Fitting a helical minibinder to the ribonuclease VapC

How do you grip a surface where greasy side chains and charges sit side by side? The site here, on the bacterial ribonuclease VapC, is mostly helical, with leucines, alanines and a phenylalanine among arginines and aspartates. A binder has to cover the hydrophobic parts while leaving each charge either a partner or access to water.

The target sequence: MIAFLDATAVIYAVEGTAVWAEALKQQLRQLAISDESSAGGLQLAISRLSWLECRVGPLRRQDAAALARFDAFFLHPDLEWVELSPAVVERATLLRARHNLRTPDALQAASCLQLGADTVMVTGDAGFQRVPALRLALVNGDEGGE

The starting minibinder, 85 residues long: EEIEEEFARYFFLMRIMFENIYRKKGRSALLSTLGKYFRRSVERHREEIEELSSGRSREEVEPVLAAQLIAFGAHLMSILKEILA

The predicted pose of the binder on its target:
Amino acid sequence: MIAFLDATAVIYAVEGTAVWAEALKQQLRQLAISDESSAGGLQLAISRLSWLECRVGPLRRQDAAALARFDAFFLHPDLEWVELSPAVVERATLLRARHNLRTPDALQAASCLQLGADTVMVTGDAGFQRVPALRLALVNGDEGGE
Amino acid sequence: EEIEEEFARYFFLMRIMFENIYRKKGRSALLSTLGKYFRRSVERHREEIEELSSGRSREEVEPVLAAQLIAFGAHLMSILKEILA
């Protein structure tokens, strides 16, 4: 099982509320259990775009602590990266044209689809429901208005 | 310290990835992955000092990042104890 985290999932895990972080944790635990019972693990993946999206804020604020927290996740050797290849960009182009996604969202969706149709996108953004090809695990809570 | 508590809120992502390696490839791969991860973190630590010290004193930034690296190491050891228990 591959769980693809979009930038919102990573940002909220690092800088979001404890309620949101717990909701994310529950979704990831459920995915790890549901696919392989007791034998398999959960492979995490992200788009290279998330390097940009997550790090711009901390760099602009000169916030060393926040940057270190994002980099702790990004540096893990088992984290799978989807590069912004020509194929990913072309798929994002089609997704944006068909589903009226913003360019960053189209690139995230295309990155997820690059990993295969059974990859699950973990996101706080319900807007991805507009893409029928995506398998989604939405992370939101009644408490998460922020 | 307070830095340790900030890392704890999202450290479950690290635990998932280390657990995946352990389940699929065993103890030796887990320990090797930990070594690579720590080396990358030290290298990144130096890069972050450079990026954040542009126009500022390194003396103001280095102690903060050093404290975070120490707290980070403590959390990694805690994860290893739980996985290998």

All structures and binding effects here are computed rather than measured, and they may be mistaken. Each mutant makes substitutions in the current lead, the best binder so far, and is compared with it.

The first mutant changes methionine 17 to lysine, tyrosine 37 to serine and glutamate 48 to valine. Taken together, these are predicted to disfavor binding strongly. In the lead, Met17 nestles among the target's Leu44, Phe73 and Leu79, and the binder's Tyr37 covers target Leu75 to Pro77. Burying a charge or removing that ring could be costly, but the mutant has no reliable pose to show which.

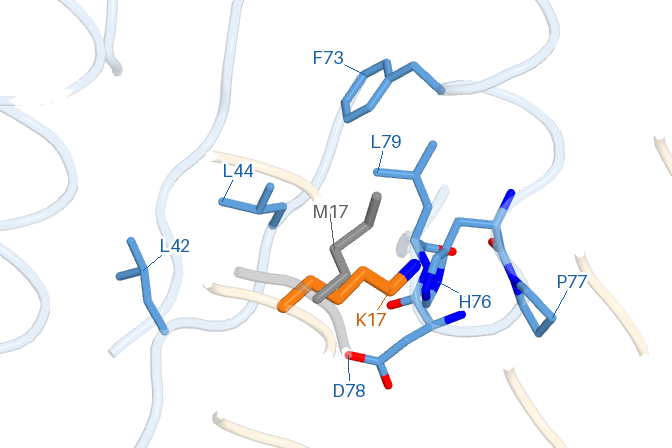
Methionine 17 to lysine, overlaid on the earlier pose, with the old side chain gray, the new one orange and target residues including Leu44, Phe73 and Leu79 blue. Each close-up shows one of several predicted models, with close polar atoms joined by dashes; only those that persist from model to model count as bonds in the text.

With threonine 33 changed to alanine and histidine 75 to methionine, predicted binding is enhanced, and this becomes the current lead. Ala33 only grazes the target's Pro77, where threonine rested, and binder position 75 makes no lasting contact either way. These contacts do not explain the gain.

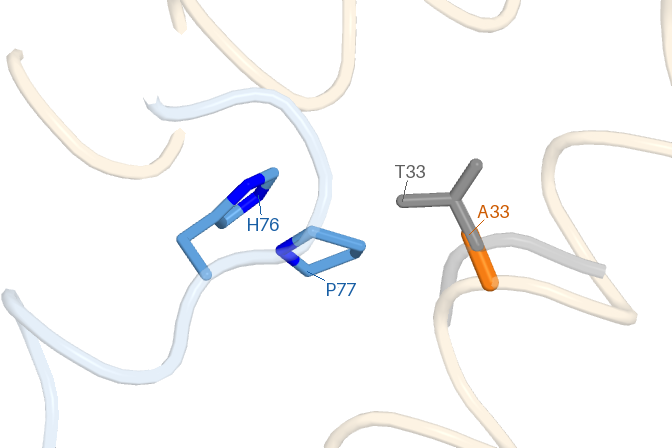
Threonine 33 to alanine, beside target His76 and Pro77.

Next come isoleucine 3 to leucine, tyrosine 37 to histidine and serine 41 to valine. Modelled binding surpasses that of the current lead, so all three are kept. His37 preserves a hydrogen bond to the backbone of target Ala72 and adds one to target His76. The binder's Val41 settles against that same alanine, plausibly a better hydrophobic match than serine, while its Leu3 stays off the interface. The credit cannot be divided among them.

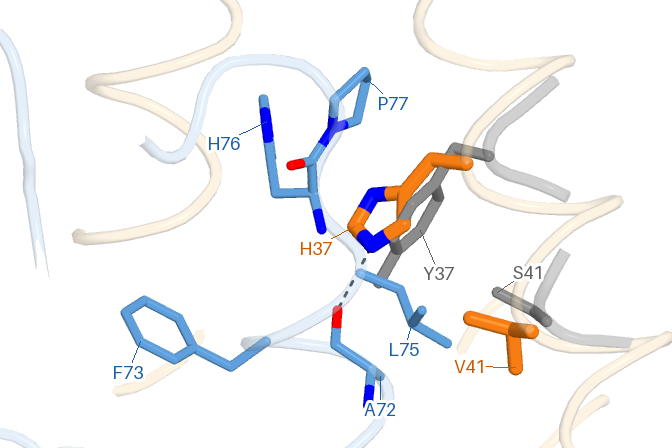
Tyrosine 37 to histidine and serine 41 to valine, with target Ala72, Leu75, His76 and Pro77.

Benchmarked against the current lead, methionine 14 to isoleucine ranks lower for predicted binding. Both side chains meet the target's Ala72 and Phe73, but isoleucine no longer lies against its His76. The shorter, branched shape may fit less easily, though contacts also shift elsewhere.

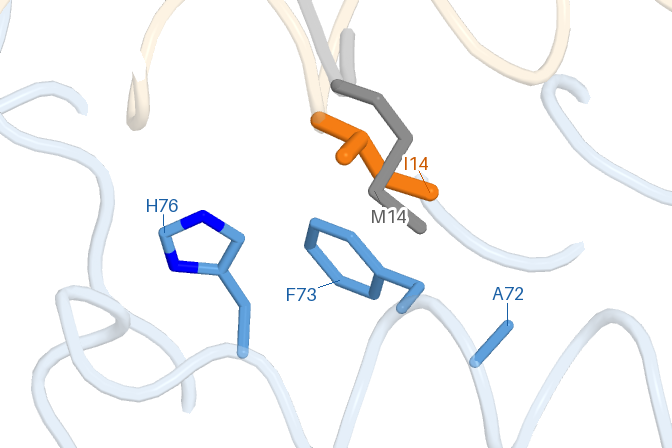
Methionine 14 to isoleucine, with target Ala72, Phe73 and His76.

For glutamate 2 to threonine, the affinity prediction is a steep decline from the current lead. Neither residue holds a contact with the target. Far away, the binder's Glu48 trades its packing against target Ala68 and Asp71 for a salt bridge to target Arg55, but nothing clearly accounts for so large a drop.

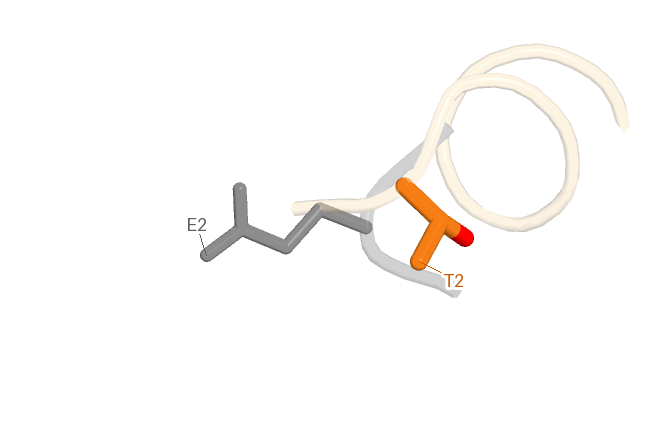
Glutamate 2 to threonine, with no target residue near enough to draw.

By the model's reckoning, glutamate 48 to threonine gives a stronger binder, and it takes over as the current lead. The glutamate lay close to the target's Asp71, negative beside negative. Threonine keeps the contact with target Leu67 without that charge, so relief of repulsion is a reasonable explanation.

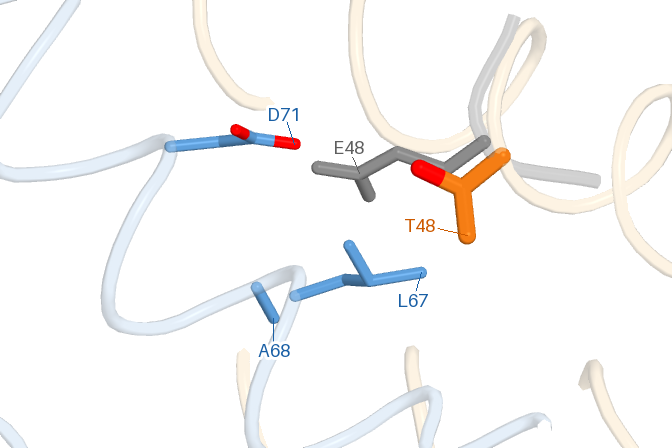
Glutamate 48 to threonine, with target Leu67, Ala68 and Asp71.

Taken as a set, arginine 40 to alanine, phenylalanine 72 to leucine and isoleucine 79 to valine appear neutral for predicted binding, and the lead stands. Ala40 loses a hydrogen bond to the backbone of target Leu75 but still touches that residue. The binder's Leu72 still meets target Ala72, and its Val79 is off the interface. The hydrogen bond seems dispensable in this combination.

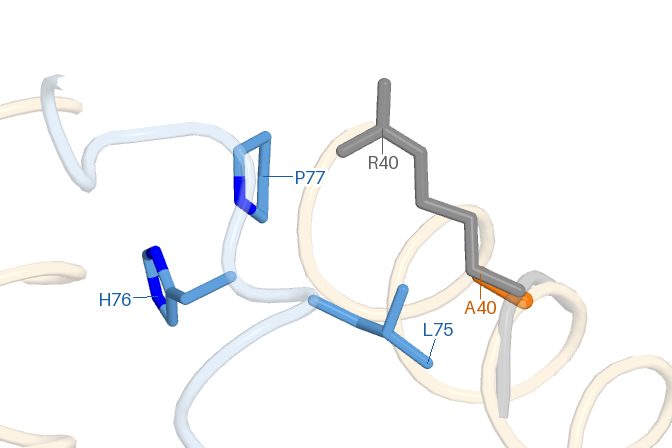
Arginine 40 to alanine, with target Leu75, His76 and Pro77.

In the presence of tyrosine 10 to phenylalanine and phenylalanine 18 to arginine, computed binding is greatly diminished. Phe10 stays against the target's Arg69 but loses the hydrogen bond to its backbone. Binder Arg18 hardly engages target His76, where an aromatic ring used to lie. Losing that ring may matter, although the pair does not isolate it.

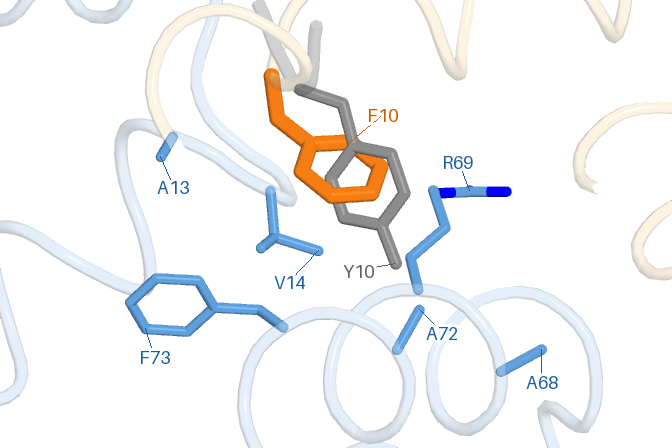
Tyrosine 10 to phenylalanine, with target Ala13, Arg69 and Ala72.

Another mutant combines methionine 17 to histidine, arginine 23 to tryptophan and leucine 52 to methionine. Its predicted binding trails far behind the current lead's. No dependable pose emerges, so the cause is uncertain. One suspect is the polar, rigid histidine, replacing a flexible methionine among the target's Leu44, Phe73 and Leu79.

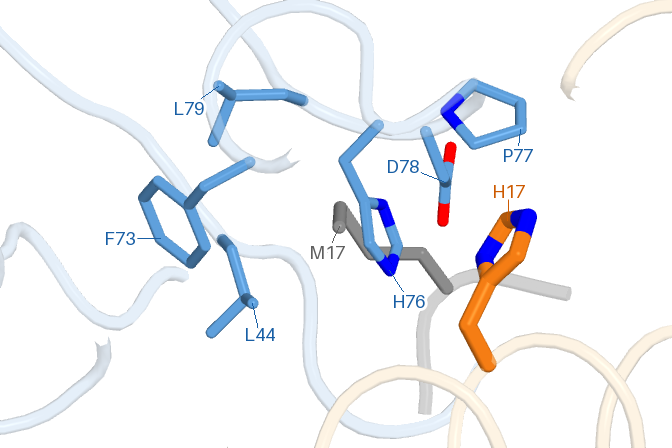
Methionine 17 to histidine, with target Leu44, Phe73, His76 and Leu79.

Set against the current lead, a mutant with phenylalanine 12 to leucine, leucine 13 to isoleucine and valine 61 to phenylalanine ranks far lower for modelled binding. Leu12 keeps contact with the target's Lys25 but gives up its Leu28. Binder Ile13 adds target Leu24, while binder Phe61 only skims the surface. Reduced coverage by position 12 may contribute, as may the lost hydrogen bond between binder Asn20 and target Asp78.

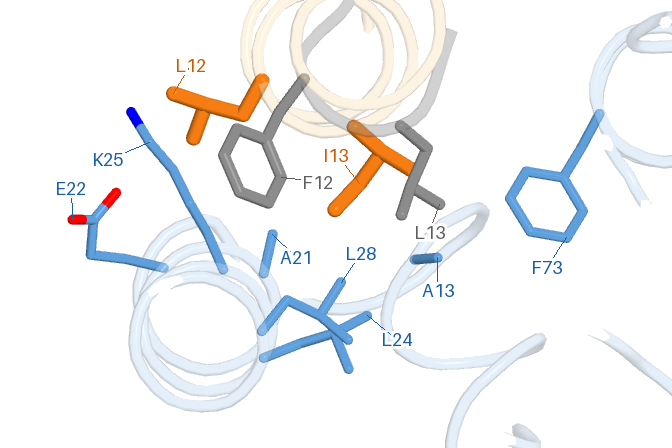
Leucine 13 to isoleucine and phenylalanine 12 to leucine, with target Leu24, Lys25, Leu28 and Phe73.

For phenylalanine 12 to arginine, histidine 37 to tyrosine and arginine 44 to glutamine, expected affinity falls sharply from the current lead. The complex cannot be placed with confidence. Judging from the lead, Arg12 would bring positive charge near the target's Lys25, and binder Gln44 would forfeit a salt bridge to target Asp71. Either could hurt.

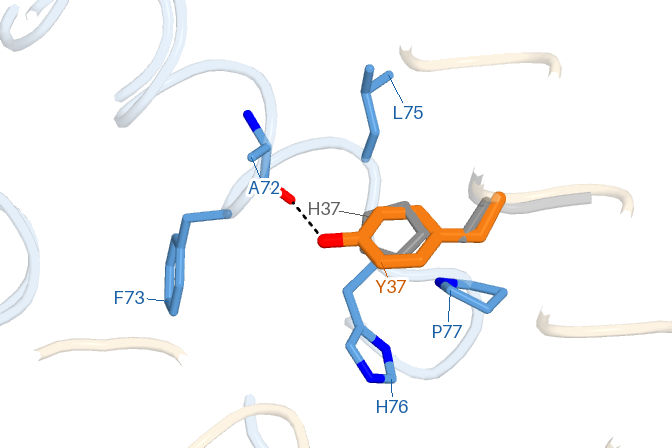
Histidine 37 to tyrosine, with target Ala72, Leu75, His76 and Pro77.

Methionine 14 to isoleucine returns, now with glutamate 50 to arginine. The model rates this about as good a binder as the current lead, which stays. Ile14 only brushes the target's Ala72, Phe73 and His76, and binder Arg50 finds no steady partner. New contacts elsewhere, such as binder Leu13 with target Leu44, may offset the looser fit.

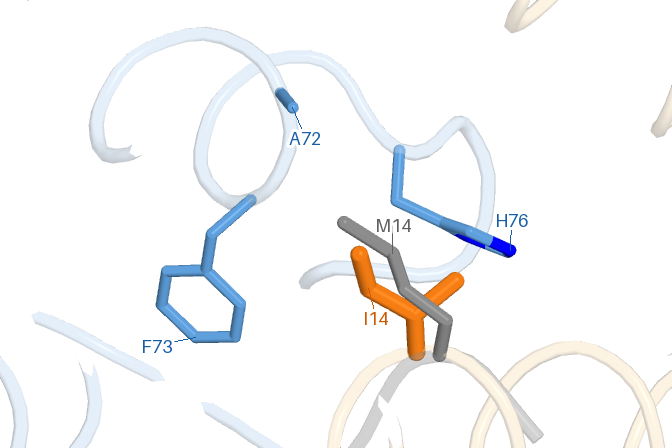
Methionine 14 to isoleucine in the double mutant, with target Ala72, Phe73 and His76.

Together, arginine 9 to alanine, arginine 40 to isoleucine and leucine 52 to phenylalanine look binding-neutral in the prediction and are not kept. The arginines' hydrogen bonds to the target backbone at Gly16 and Leu75 disappear. In exchange, binder Ala9 gains target Ala13 and Leu24, and binder Phe52 spreads onto target Leu59 and Asp63. Added packing may balance the lost polar contacts.

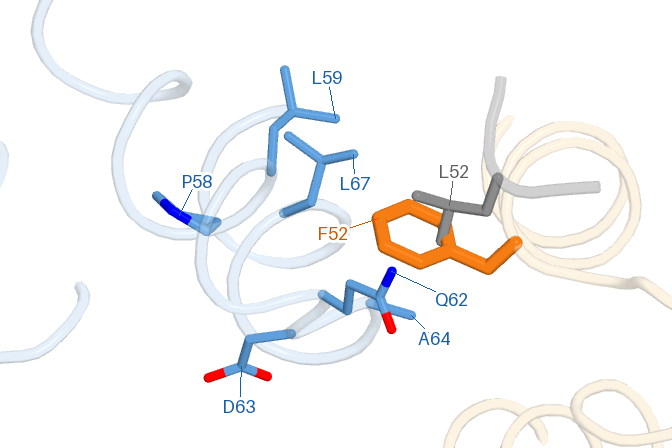
Leucine 52 to phenylalanine, with target Leu59, Gln62, Asp63, Ala64 and Leu67.

With glutamate 6 changed to lysine, tyrosine 10 to serine and valine 64 to glutamate, predicted binding is enhanced, making this the current lead. Lys6 puts a like charge beside the target's Arg69 in place of a salt bridge, and the binder's Ser10 and Glu64 scarcely reach the target. Those local changes do not explain the gain. The binder may seat better overall, since its Arg9, Leu13 and Arg40 pick up target Thr17, Leu44 and Pro77, respectively.

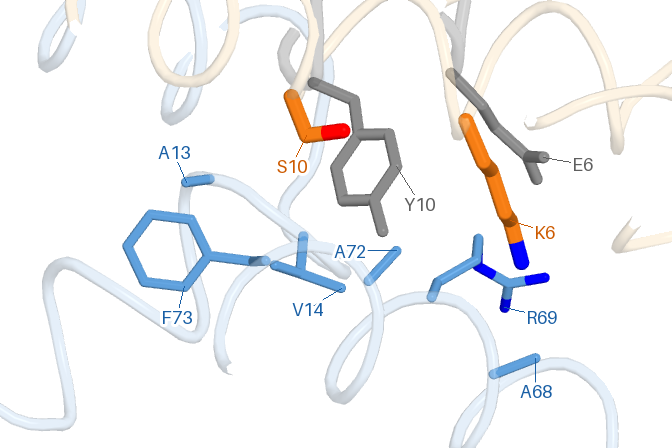
Tyrosine 10 to serine and glutamate 6 to lysine, with target Ala13, Arg69 and Ala72.

Computed binding by the phenylalanine 18 to tyrosine mutant resembles that of the current lead, so phenylalanine stays. Either ring rests on the target's His76, suggesting that the ring supplies the contact and the hydroxyl adds little.

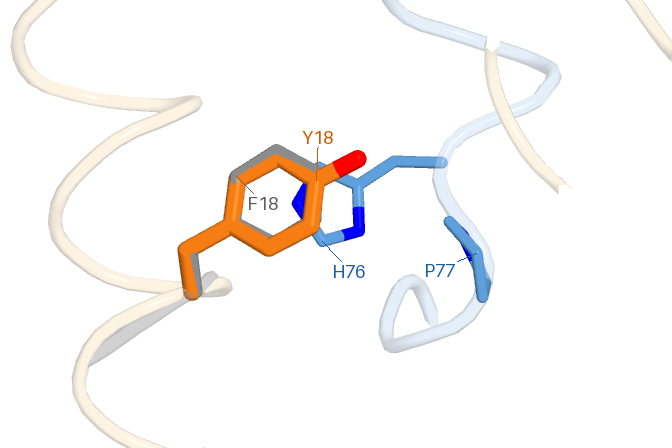
Phenylalanine 18 to tyrosine, beside target His76 and Pro77.

Compared with the current lead, the combination of leucine 13 to phenylalanine, lysine 24 to glutamine and valine 41 to tyrosine ranks lower for predicted binding. Phe13 leaves the target's Leu44 and Phe73 for its Leu24, Lys25 and Leu28. Binder Gln24 lets go of target Gly40, while binder Tyr41 extends to target Ala68 and Asp71. The larger rings may disturb the fit despite their wider reach.

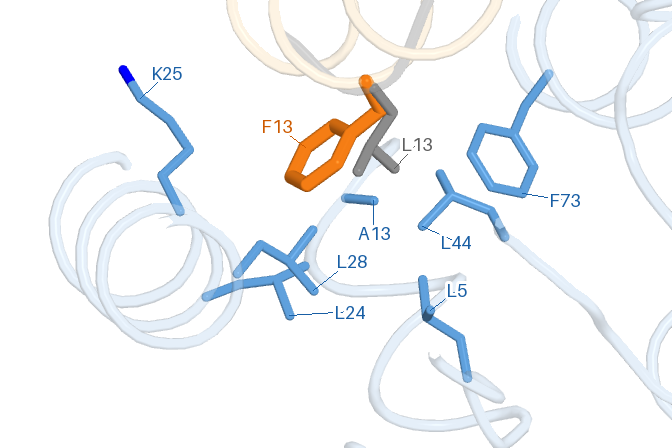
Leucine 13 to phenylalanine, with target Leu24, Lys25, Leu28, Leu44 and Phe73.

For arginine 23 to leucine, leucine 52 to serine and leucine 65 to arginine, the affinity forecast is a large decline from the current lead. Both original leucines covered the target's Ala64, and binder Leu52 also met target Gln62 and Leu67. Their polar replacements all but abandon this patch, a likely source of the loss. Binder position 23 is marginal to the interface before and after.

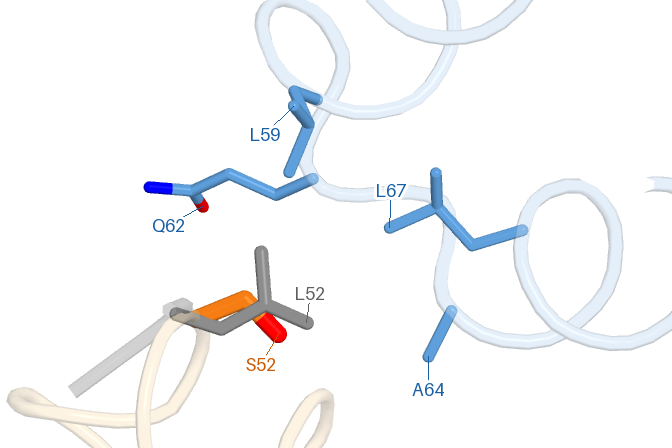
Leucine 52 to serine, with target Leu59, Gln62, Ala64 and Leu67.

The best design overall is the lead that acquired Lys6, Ser10 and Glu64, and it also carries Leu3, Ala33, His37, Val41, Thr48 and Met75 from earlier mutants. It is predicted to bind far better than the starting design, with a confidently modelled interface.

Its sequence: EELEEKFARSFFLMRIMFENIYRKKGRSALLSALGKHFRRVVERHRETIEELSSGRSREEVEPELAAQLIAFGAMLMSILKEILA

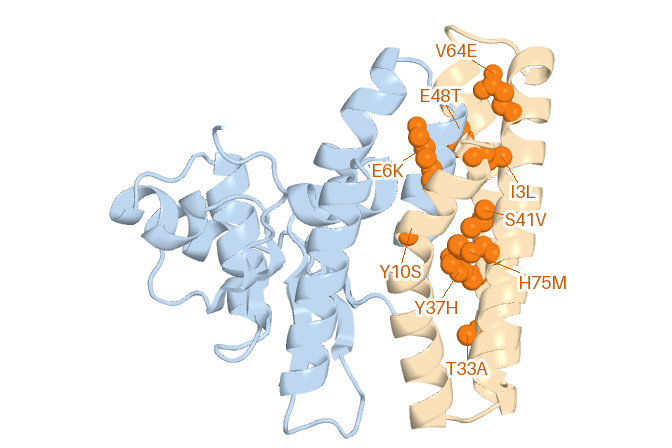
The final complex, with the target pale blue, the binder pale orange and side chains that differ from the start as orange spheres.

The predictions favor a hydrophobic face on the binder's first helix. That means flexible methionines at 14 and 17 and a leucine at 13 around target Phe73, a phenylalanine at 12 over target Lys25 and Leu28, and an aromatic ring at 18 against target His76. Further along, they favor a histidine at 37 bonding to the target backbone, a compact valine at 41, an arginine at 44 pairing with target Asp71, and a neutral threonine at 48. Hydrophobic side chains at binder positions 52 and 65 cover the patch around target Ala64, while positions 10 and 40 can give up their hydrogen bonds in some combinations.

The predictions argue against an acid beside target Asp71, and against polar or charged replacements at binder positions 12, 17, 52 and 65 or an arginine at 18. Most of these preferences come from combined substitutions and remain inferences. Residues away from the interface deserve care too, since replacing the binder's Glu2 with threonine alone sharply lowers predicted binding.